Mutating a nanobody against a DUF3576 domain protein

The starting design is a 122-residue nanobody modelled against a DUF3576 domain-containing protein from Alphaproteobacteria. Every structure and outcome here is a computed prediction, not a laboratory measurement.

Target: MLGSGPRATAPDAGIGVNAFLWRASLDTLSFMPLEQIDPFGGVIITDWYANPEAPEERFKATVYVLDSRLRADALSVQLFRQARNPSTGDWTDVVVDQGTRIQVENAILTRARQMRISQLPGS

Starting nanobody: EVQLVESGGGLVQAGGSLRLFCAASGFTISSYFMAWLRQAPGKRREWVAMITDDGRIAYADSVKDRFTISRDNAKNTVSLQMNSLKPEDTAIYFCAAIGADPEDPDSLFEHWGQGTQVTVSS

The two are predicted to dock like this:
Amino acid sequence: MLGSGPRATAPDAGIGVNAFLWRASLDTLSFMPLEQIDPFGGVIITDWYANPEAPEERFKATVYVLDSRLRADALSVQLFRQARNPSTGDWTDVVVDQGTRIQVENAILTRARQMRISQLPGS
Amino acid sequence: EVQLVESGGGLVQAGGSLRLFCAASGFTISSYFMAWLRQAPGKRREWVAMITDDGRIAYADSVKDRFTISRDNAKNTVSLQMNSLKPEDTAIYFCAAIGADPEDPDSLFEHWGQGTQVTVSS
């Protein structure tokens, strides 16, 4: 809708981002520092995170929310893992287990569905 | 009636500061992610800053280190402190609520306001 009305819509009509998925993604990854977000494009990019108890490895995530619907295929998670070479101090890429990506995706979906349910009165 | 009402806009010289306020009525912001967006003449609307319900913050690169978003759930308000203003910051600034609304899953911004004009002169 054109004009100065109170209702905001996304600047690119026809591109939608499911609010439950986008919010659940941020909550699930809350322990990771953020590098960049784009709420209009449904993009969340974390910075590298190293667990203080295992500082020789670090992780980074990129999350895409691809659709306005709360569905598994509206969510795409990419995980990156690096290990520090103790001789050089350089970080090198290491393989991320496929099950880890799936677990993160499922955690996001579960949280999004829980958020959706909690918006209902008396449930 | 659900409303977000922005205030605090005005004319300021480059290098100056303004503080914008957003007051919500008809709903409680405490469970919402809140955002500021802006739209300059002839340009598409762009996001400026976001603050989650638990206080995590992200900024657009163009305003990082110059703007500060904050929320006051007790007063049902959000504010945007804008420092070191540039002529490029001239725009209408909008406050918006990002909610989990099962009745309108196609909309990321569940509520937003009419906007307040910020004009930065060189």

Numbering is sequential along each chain, not by an antibody scheme. The nanobody's CDR1 and CDR2 loops meet a target helix at Trp22, Arg23 and Leu26, and CDR2 also covers Ile37 on a target strand. CDR3 lies over target Ala19, Phe20, Pro39 and Phe40, while framework residues Leu37 and Trp47 also reach target Phe40. Each candidate is made from, and compared with, the baseline: the best design so far.

1. Problem: Arg56 in CDR2 forms a salt bridge with target Asp27, hydrogen-bonds to the Leu26 backbone and rests on Ser30. Pro102 in CDR3 meets target Phe20 and Gln119. Is predicted binding up, down or flat after R56N and P102Q? Solution: Far down, with no reliable placement on the target. Asparagine lacks arginine's reach and charge, and glutamine frees a backbone that proline restrains; either could be responsible.

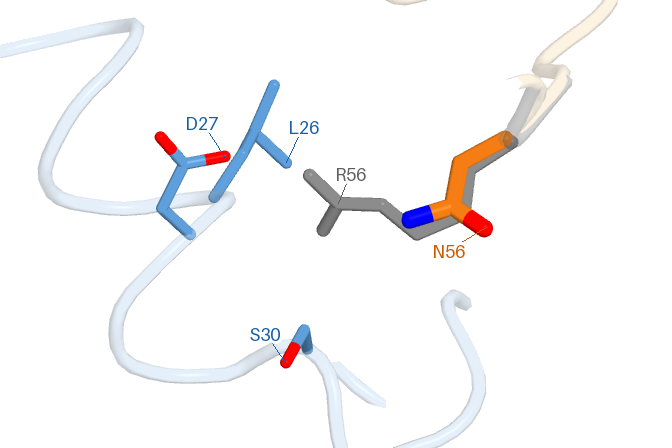
R56N overlaid on the earlier pose, with the old side chain gray, the new one orange, and target Leu26, Asp27 and Ser30 blue. Here and below, any dashes link polar atoms that lie close in one sampled model; the text counts only contacts that most of the models share.

2. Problem: Ala58 in CDR2 sits against target Ile37. What is the predicted verdict on A58G? Solution: Strongly detrimental, and the pose becomes uncertain. Glycine probably removes a useful nonpolar contact and loosens the backbone.

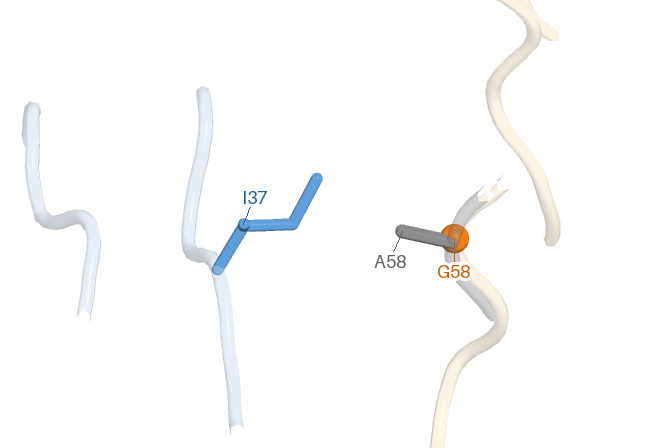
A58G overlaid on the earlier pose, beside target Ile37.

3. Problem: In CDR3, Gly99 grazes target Ala19, and Leu108 lies against target Ala19 and Pro39. Are G99F and L108Y likely to harm binding? Solution: Yes, they are predicted to be harmful, and no dependable pose emerges. Two aromatic rings may crowd this surface, though their effects cannot be separated.

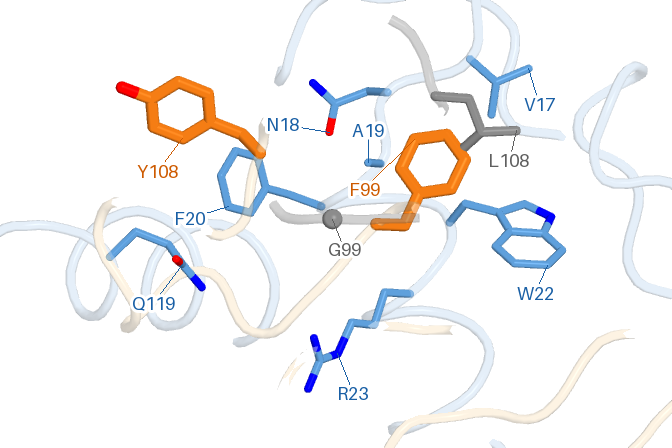
G99F and L108Y overlaid on the earlier pose, near target Ala19, Phe20 and Trp22.

4. Problem: Phe109 in CDR3 rests on Phe40 in a target loop. Does F109L send predicted binding up, down or nowhere? Solution: Down, leaving the placement in doubt. Leucine is still hydrophobic, so the ring's size or flat shape probably matters.

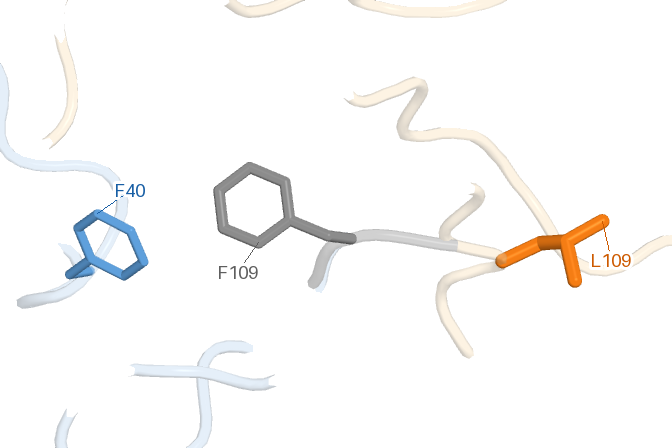
F109L overlaid on the earlier pose, beside target Phe40.

5. Problem: Phe33 in CDR1 covers target Arg23 and Leu26, while binder Leu108 meets target Ala19 and Pro39. What is the computed verdict on F33D with L108P? Solution: Detrimental, with no trustworthy contacts to inspect. Aspartate may be costly to bury, and proline may distort CDR3.

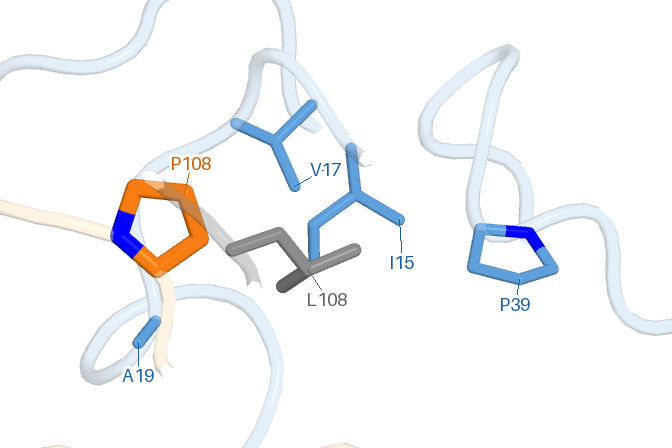
L108P with target Ile15, Val17, Ala19 and Pro39.

6. Problem: Binder Pro102 touches target Phe20 and Gln119, and binder Leu108 touches target Ala19 and Pro39. Are P102T and L108T expected to harm binding? Solution: Yes, likely harmful, and the pose is unresolved. Short, polar threonine may cover these largely nonpolar surfaces poorly at either position.

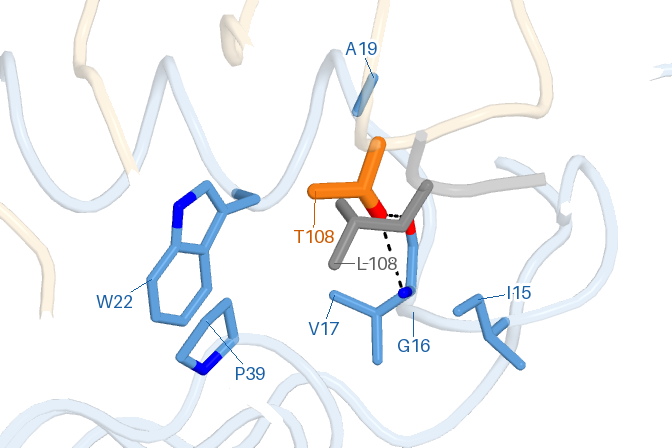
L108T with target Val17, Ala19, Trp22 and Pro39.

7. Problem: Binder Ala58 offers target Ile37 a methyl group. Is modelled binding up, down or flat after A58V? Solution: Up, and this candidate becomes the baseline. Val58 keeps target Ile37 and adds Leu34 and Gln36. The order glycine, alanine, valine suggests that filling the space beside the target strand with nonpolar bulk pays.

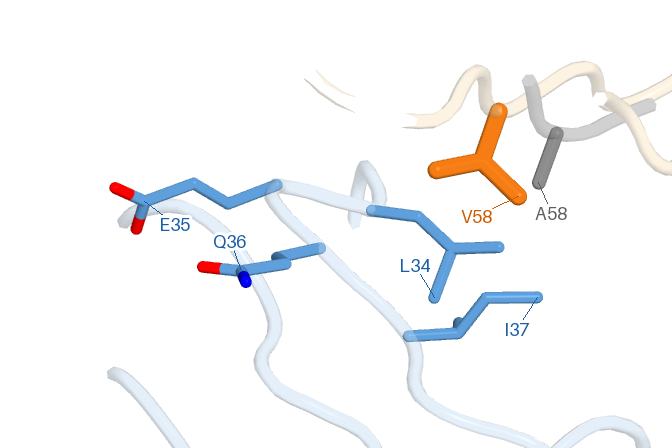
A58V with target Leu34, Glu35, Gln36 and Ile37.

8. Problem: Binder Phe33 leans on target Arg23 and Leu26, while Glu110 in CDR3 only brushes target Arg7. What is the predicted verdict on F33V with E110V? Solution: Strongly beneficial, and both carry forward. Val33 just skims target Trp22 and Leu26, and Val110 settles on target Phe40. The pose shifts: binder Val58 reaches target Glu35, binder Ile98 meets target Pro39, and the backbone of binder Asp106 hydrogen-bonds to target Asn18. Binder Leu37, Trp47 and Met50 release target Phe40, Ile37 and Leu26, respectively. Less bulk at 33 may permit the shift while valine at 110 supplies a hydrophobic partner, but neither is tested alone.

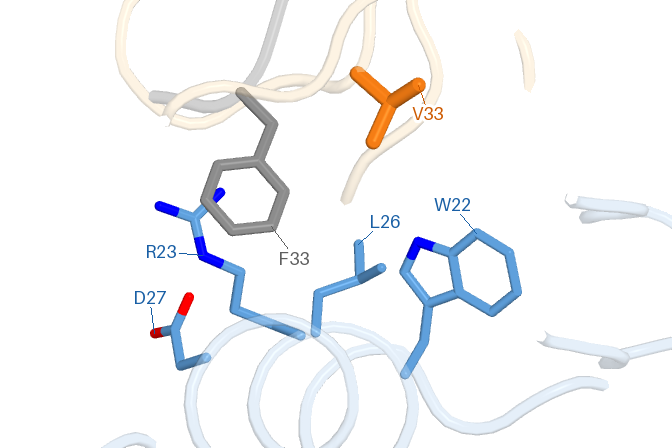
F33V with target Trp22, Arg23, Leu26 and Asp27.

9. Problem: In CDR1, the Ser31 backbone hydrogen-bonds to target Arg23, and Tyr32 has no consistent partner. Are S31N and Y32F likely to harm binding? Solution: No, they are predicted to be about neutral, so the baseline stays. Asn31 only grazes target Arg23, and Phe32 remains unengaged. Neither that hydrogen bond nor the tyrosine hydroxyl seems essential.

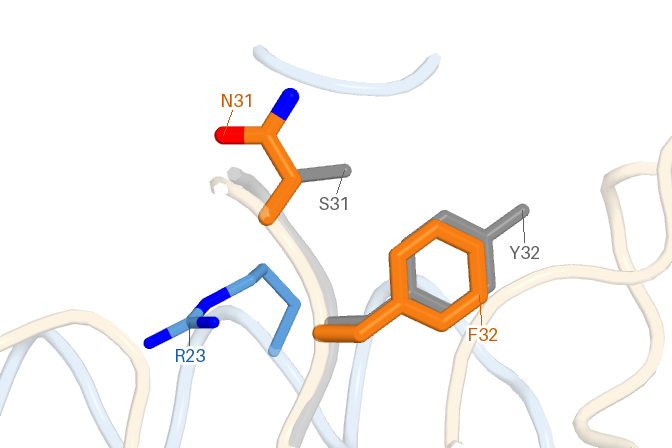
S31N and Y32F with target Arg23.

10. Problem: Ile98 in CDR3 presses against target Pro39. Is predicted binding up, down or flat after I98E? Solution: Down. Glu98 hydrogen-bonds to target Trp22, and the pose moves, restoring framework contacts with target Ile37 and Phe40. However, binder Asp106 loses its backbone hydrogen bonds to target Asn18 and Ala19, and binder Val58 leaves target Glu35. The new bond probably cannot repay those losses and the cost of a charge in nonpolar surroundings.

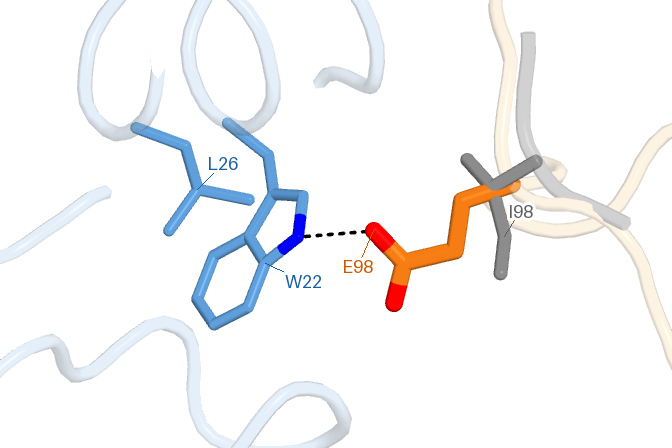
I98E with target Trp22 and Leu26, the old binder overlaid on the new pose.

11. Problem: Binder Pro102 now lacks a regular partner. Binder Leu108 pairs backbones with target Val17 and nestles among Val17, Ala19, Trp22 and Pro39. What is the computed verdict on P102I with L108D? Solution: Strongly detrimental, with no convincing pose. Burying aspartate in this hydrophobic patch is a plausible cause, although losing proline could also alter the loop.

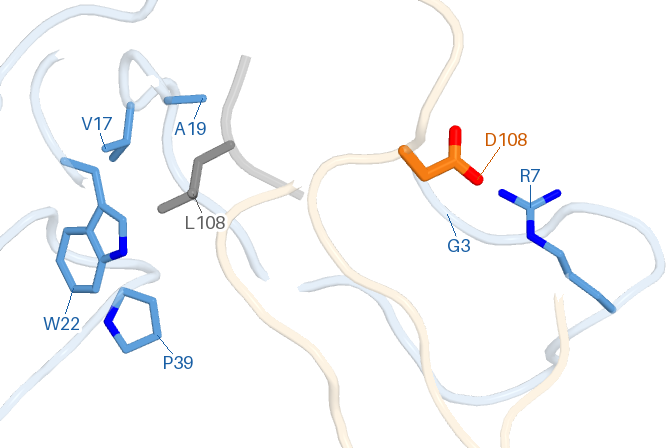
L108D overlaid on the earlier pose, near target Val17, Ala19, Trp22 and Pro39.

12. Problem: Ser107 in CDR3 lightly touches target Val17, Ala19 and Ser68, and binder Val110 rests on target Phe40. Are S107N and V110E likely to harm binding? Solution: Yes, the predicted harm is large. Asn107 only brushes target Ala19, and Glu110 finds no lasting partner. The pose shifts, regaining framework contacts but separating binder Ile98 from target Pro39 and breaking binder Asp106's bond to target Asn18. This partly undoes candidate 8, suggesting that 110 should be nonpolar, though S107N may share the blame.

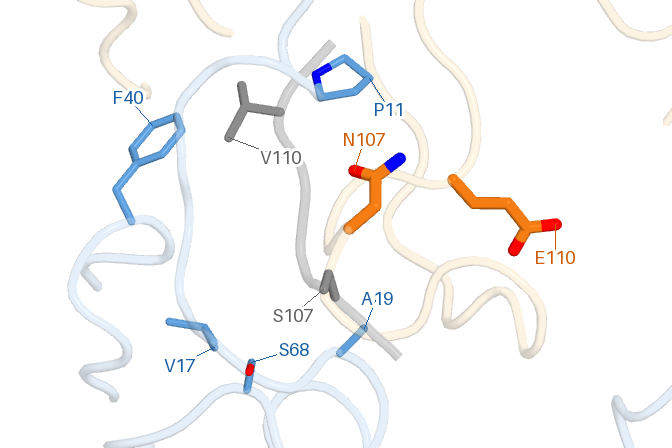
S107N and V110E with target Val17, Ala19, Phe40 and Ser68.

13. Problem: Binder Ser31 bonds through its backbone to target Arg23, and Asp54 in CDR2 skims target Ser30. Is expected binding up, down or flat after S31A and D54I? Solution: Far down, with no reliable placement. The contacts do not explain this, since alanine can make the same backbone bond and Asp54 hardly engages the target.

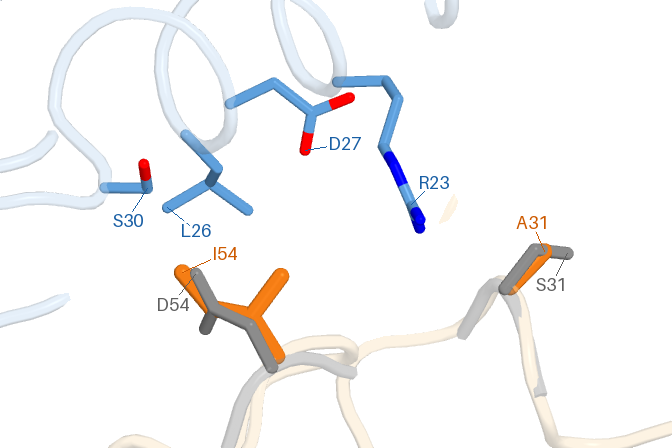
S31A and D54I overlaid on the earlier pose, near target Arg23, Leu26, Asp27 and Ser30.

14. Problem: Binder Leu108 occupies the patch formed by target Val17, Ala19, Trp22 and Pro39. What is the predicted verdict on L108Y alone? Solution: Strongly detrimental, and the pose is uncertain. This isolates position 108: the site probably fits leucine's branched shape and cannot accommodate a longer, rigid ring with a polar tip.

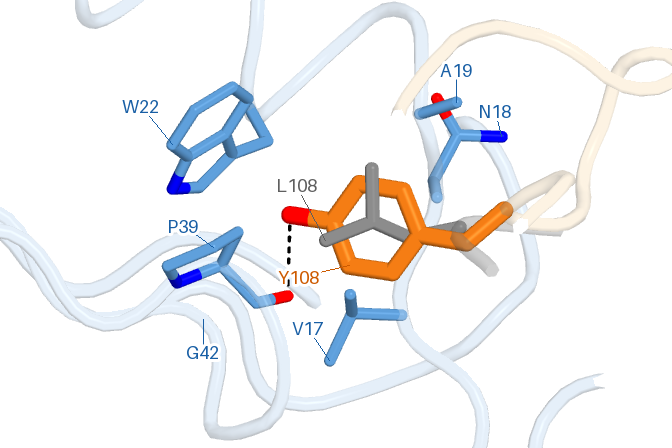
L108Y with target Val17, Ala19, Trp22 and Pro39.

15. Problem: Binder Val33 grazes target Trp22 and Leu26. Asp106 in CDR3 bonds through its backbone to target Asn18 and Ala19, rests on Phe20 and forms a salt bridge with Arg116. Are V33L and D106E likely to harm binding? Solution: No, they are predicted to be beneficial, and both join the baseline. Leu33 reaches target Ile37 and Pro39. Glu106 gives up the salt bridge, keeps target Ala19 and Phe20, and hydrogen-bonds to target Asn18 and the Leu70 backbone. In the shifted pose, binder Leu108 leaves target Pro39, but binder Phe109 meets target Asp12 and Gly14, and binder Val110 pairs backbones with target Ala13. Added reach may help at either mutated position; the credit cannot be divided.

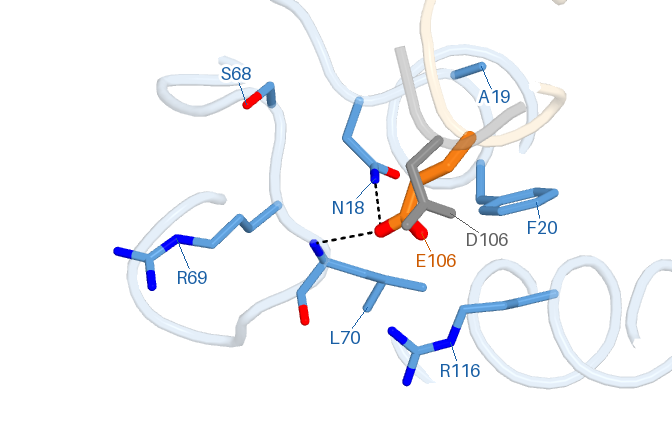
D106E with target Asn18, Ala19, Phe20, Leu70 and Arg116.

16. Problem: Met50 in CDR2 lies against target Ile37. Is predicted binding up, down or flat after M50E? Solution: Roughly flat, so methionine stays. Glu50 still touches target Ile37, and binder Glu106 gains a backbone hydrogen bond to target Asn18. Glutamate's methylene groups may stand in for methionine's nonpolar chain.

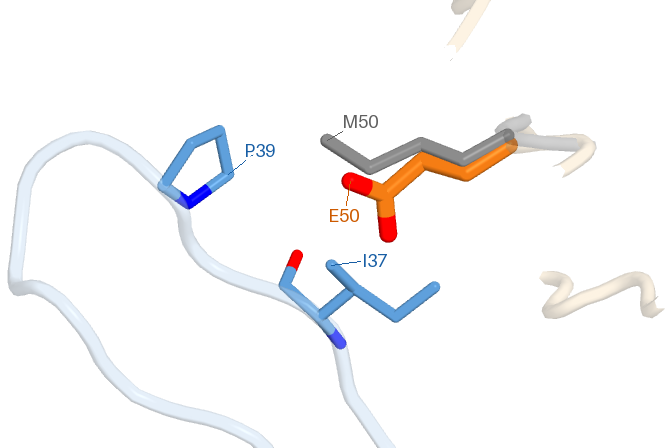
M50E with target Ile37 and Pro39.

The best design overall is candidate 15, which differs from the start by F33L, A58V, D106E and E110V. It is predicted to be far better than the start, with a confidently modelled interface.

Final nanobody: EVQLVESGGGLVQAGGSLRLFCAASGFTISSYLMAWLRQAPGKRREWVAMITDDGRIVYADSVKDRFTISRDNAKNTVSLQMNSLKPEDTAIYFCAAIGADPEDPESLFVHWGQGTQVTVSS

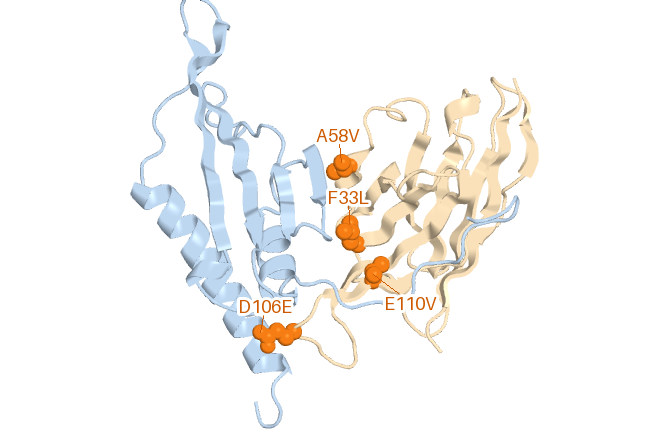
The final complex, with the target pale blue, the binder pale orange and side chains that differ from the start as orange spheres.

The predictions favor a binder whose CDR3 lays hydrophobic side chains along the target while pairing with its backbone. Leucine at 108 covers target Ile15, Val17, Ala19 and Trp22, and every candidate replacing it fares worse. Isoleucine at 98 suits target Pro39, and phenylalanine beats leucine at 109, at least in the starting pose. In CDR2, valine at 58 fills the space beside the target strand, while the long Arg56 hydrogen-bonds to the backbones of target Leu26, Leu29 and Met32. Binder Asp53 pairs with target Arg23 but is untested.

The predictions also favor leucine at 33 against target Ile37 and Pro39, glutamate at 106 reaching target Asn18 and Leu70, and valine at 110 against target Ile15 and Phe40, though each is supported only by paired mutations. They argue against glycine at 58, glutamate at 98 and tyrosine at 108, and less directly against acidic residues at 108 or 110 and a short side chain at 56.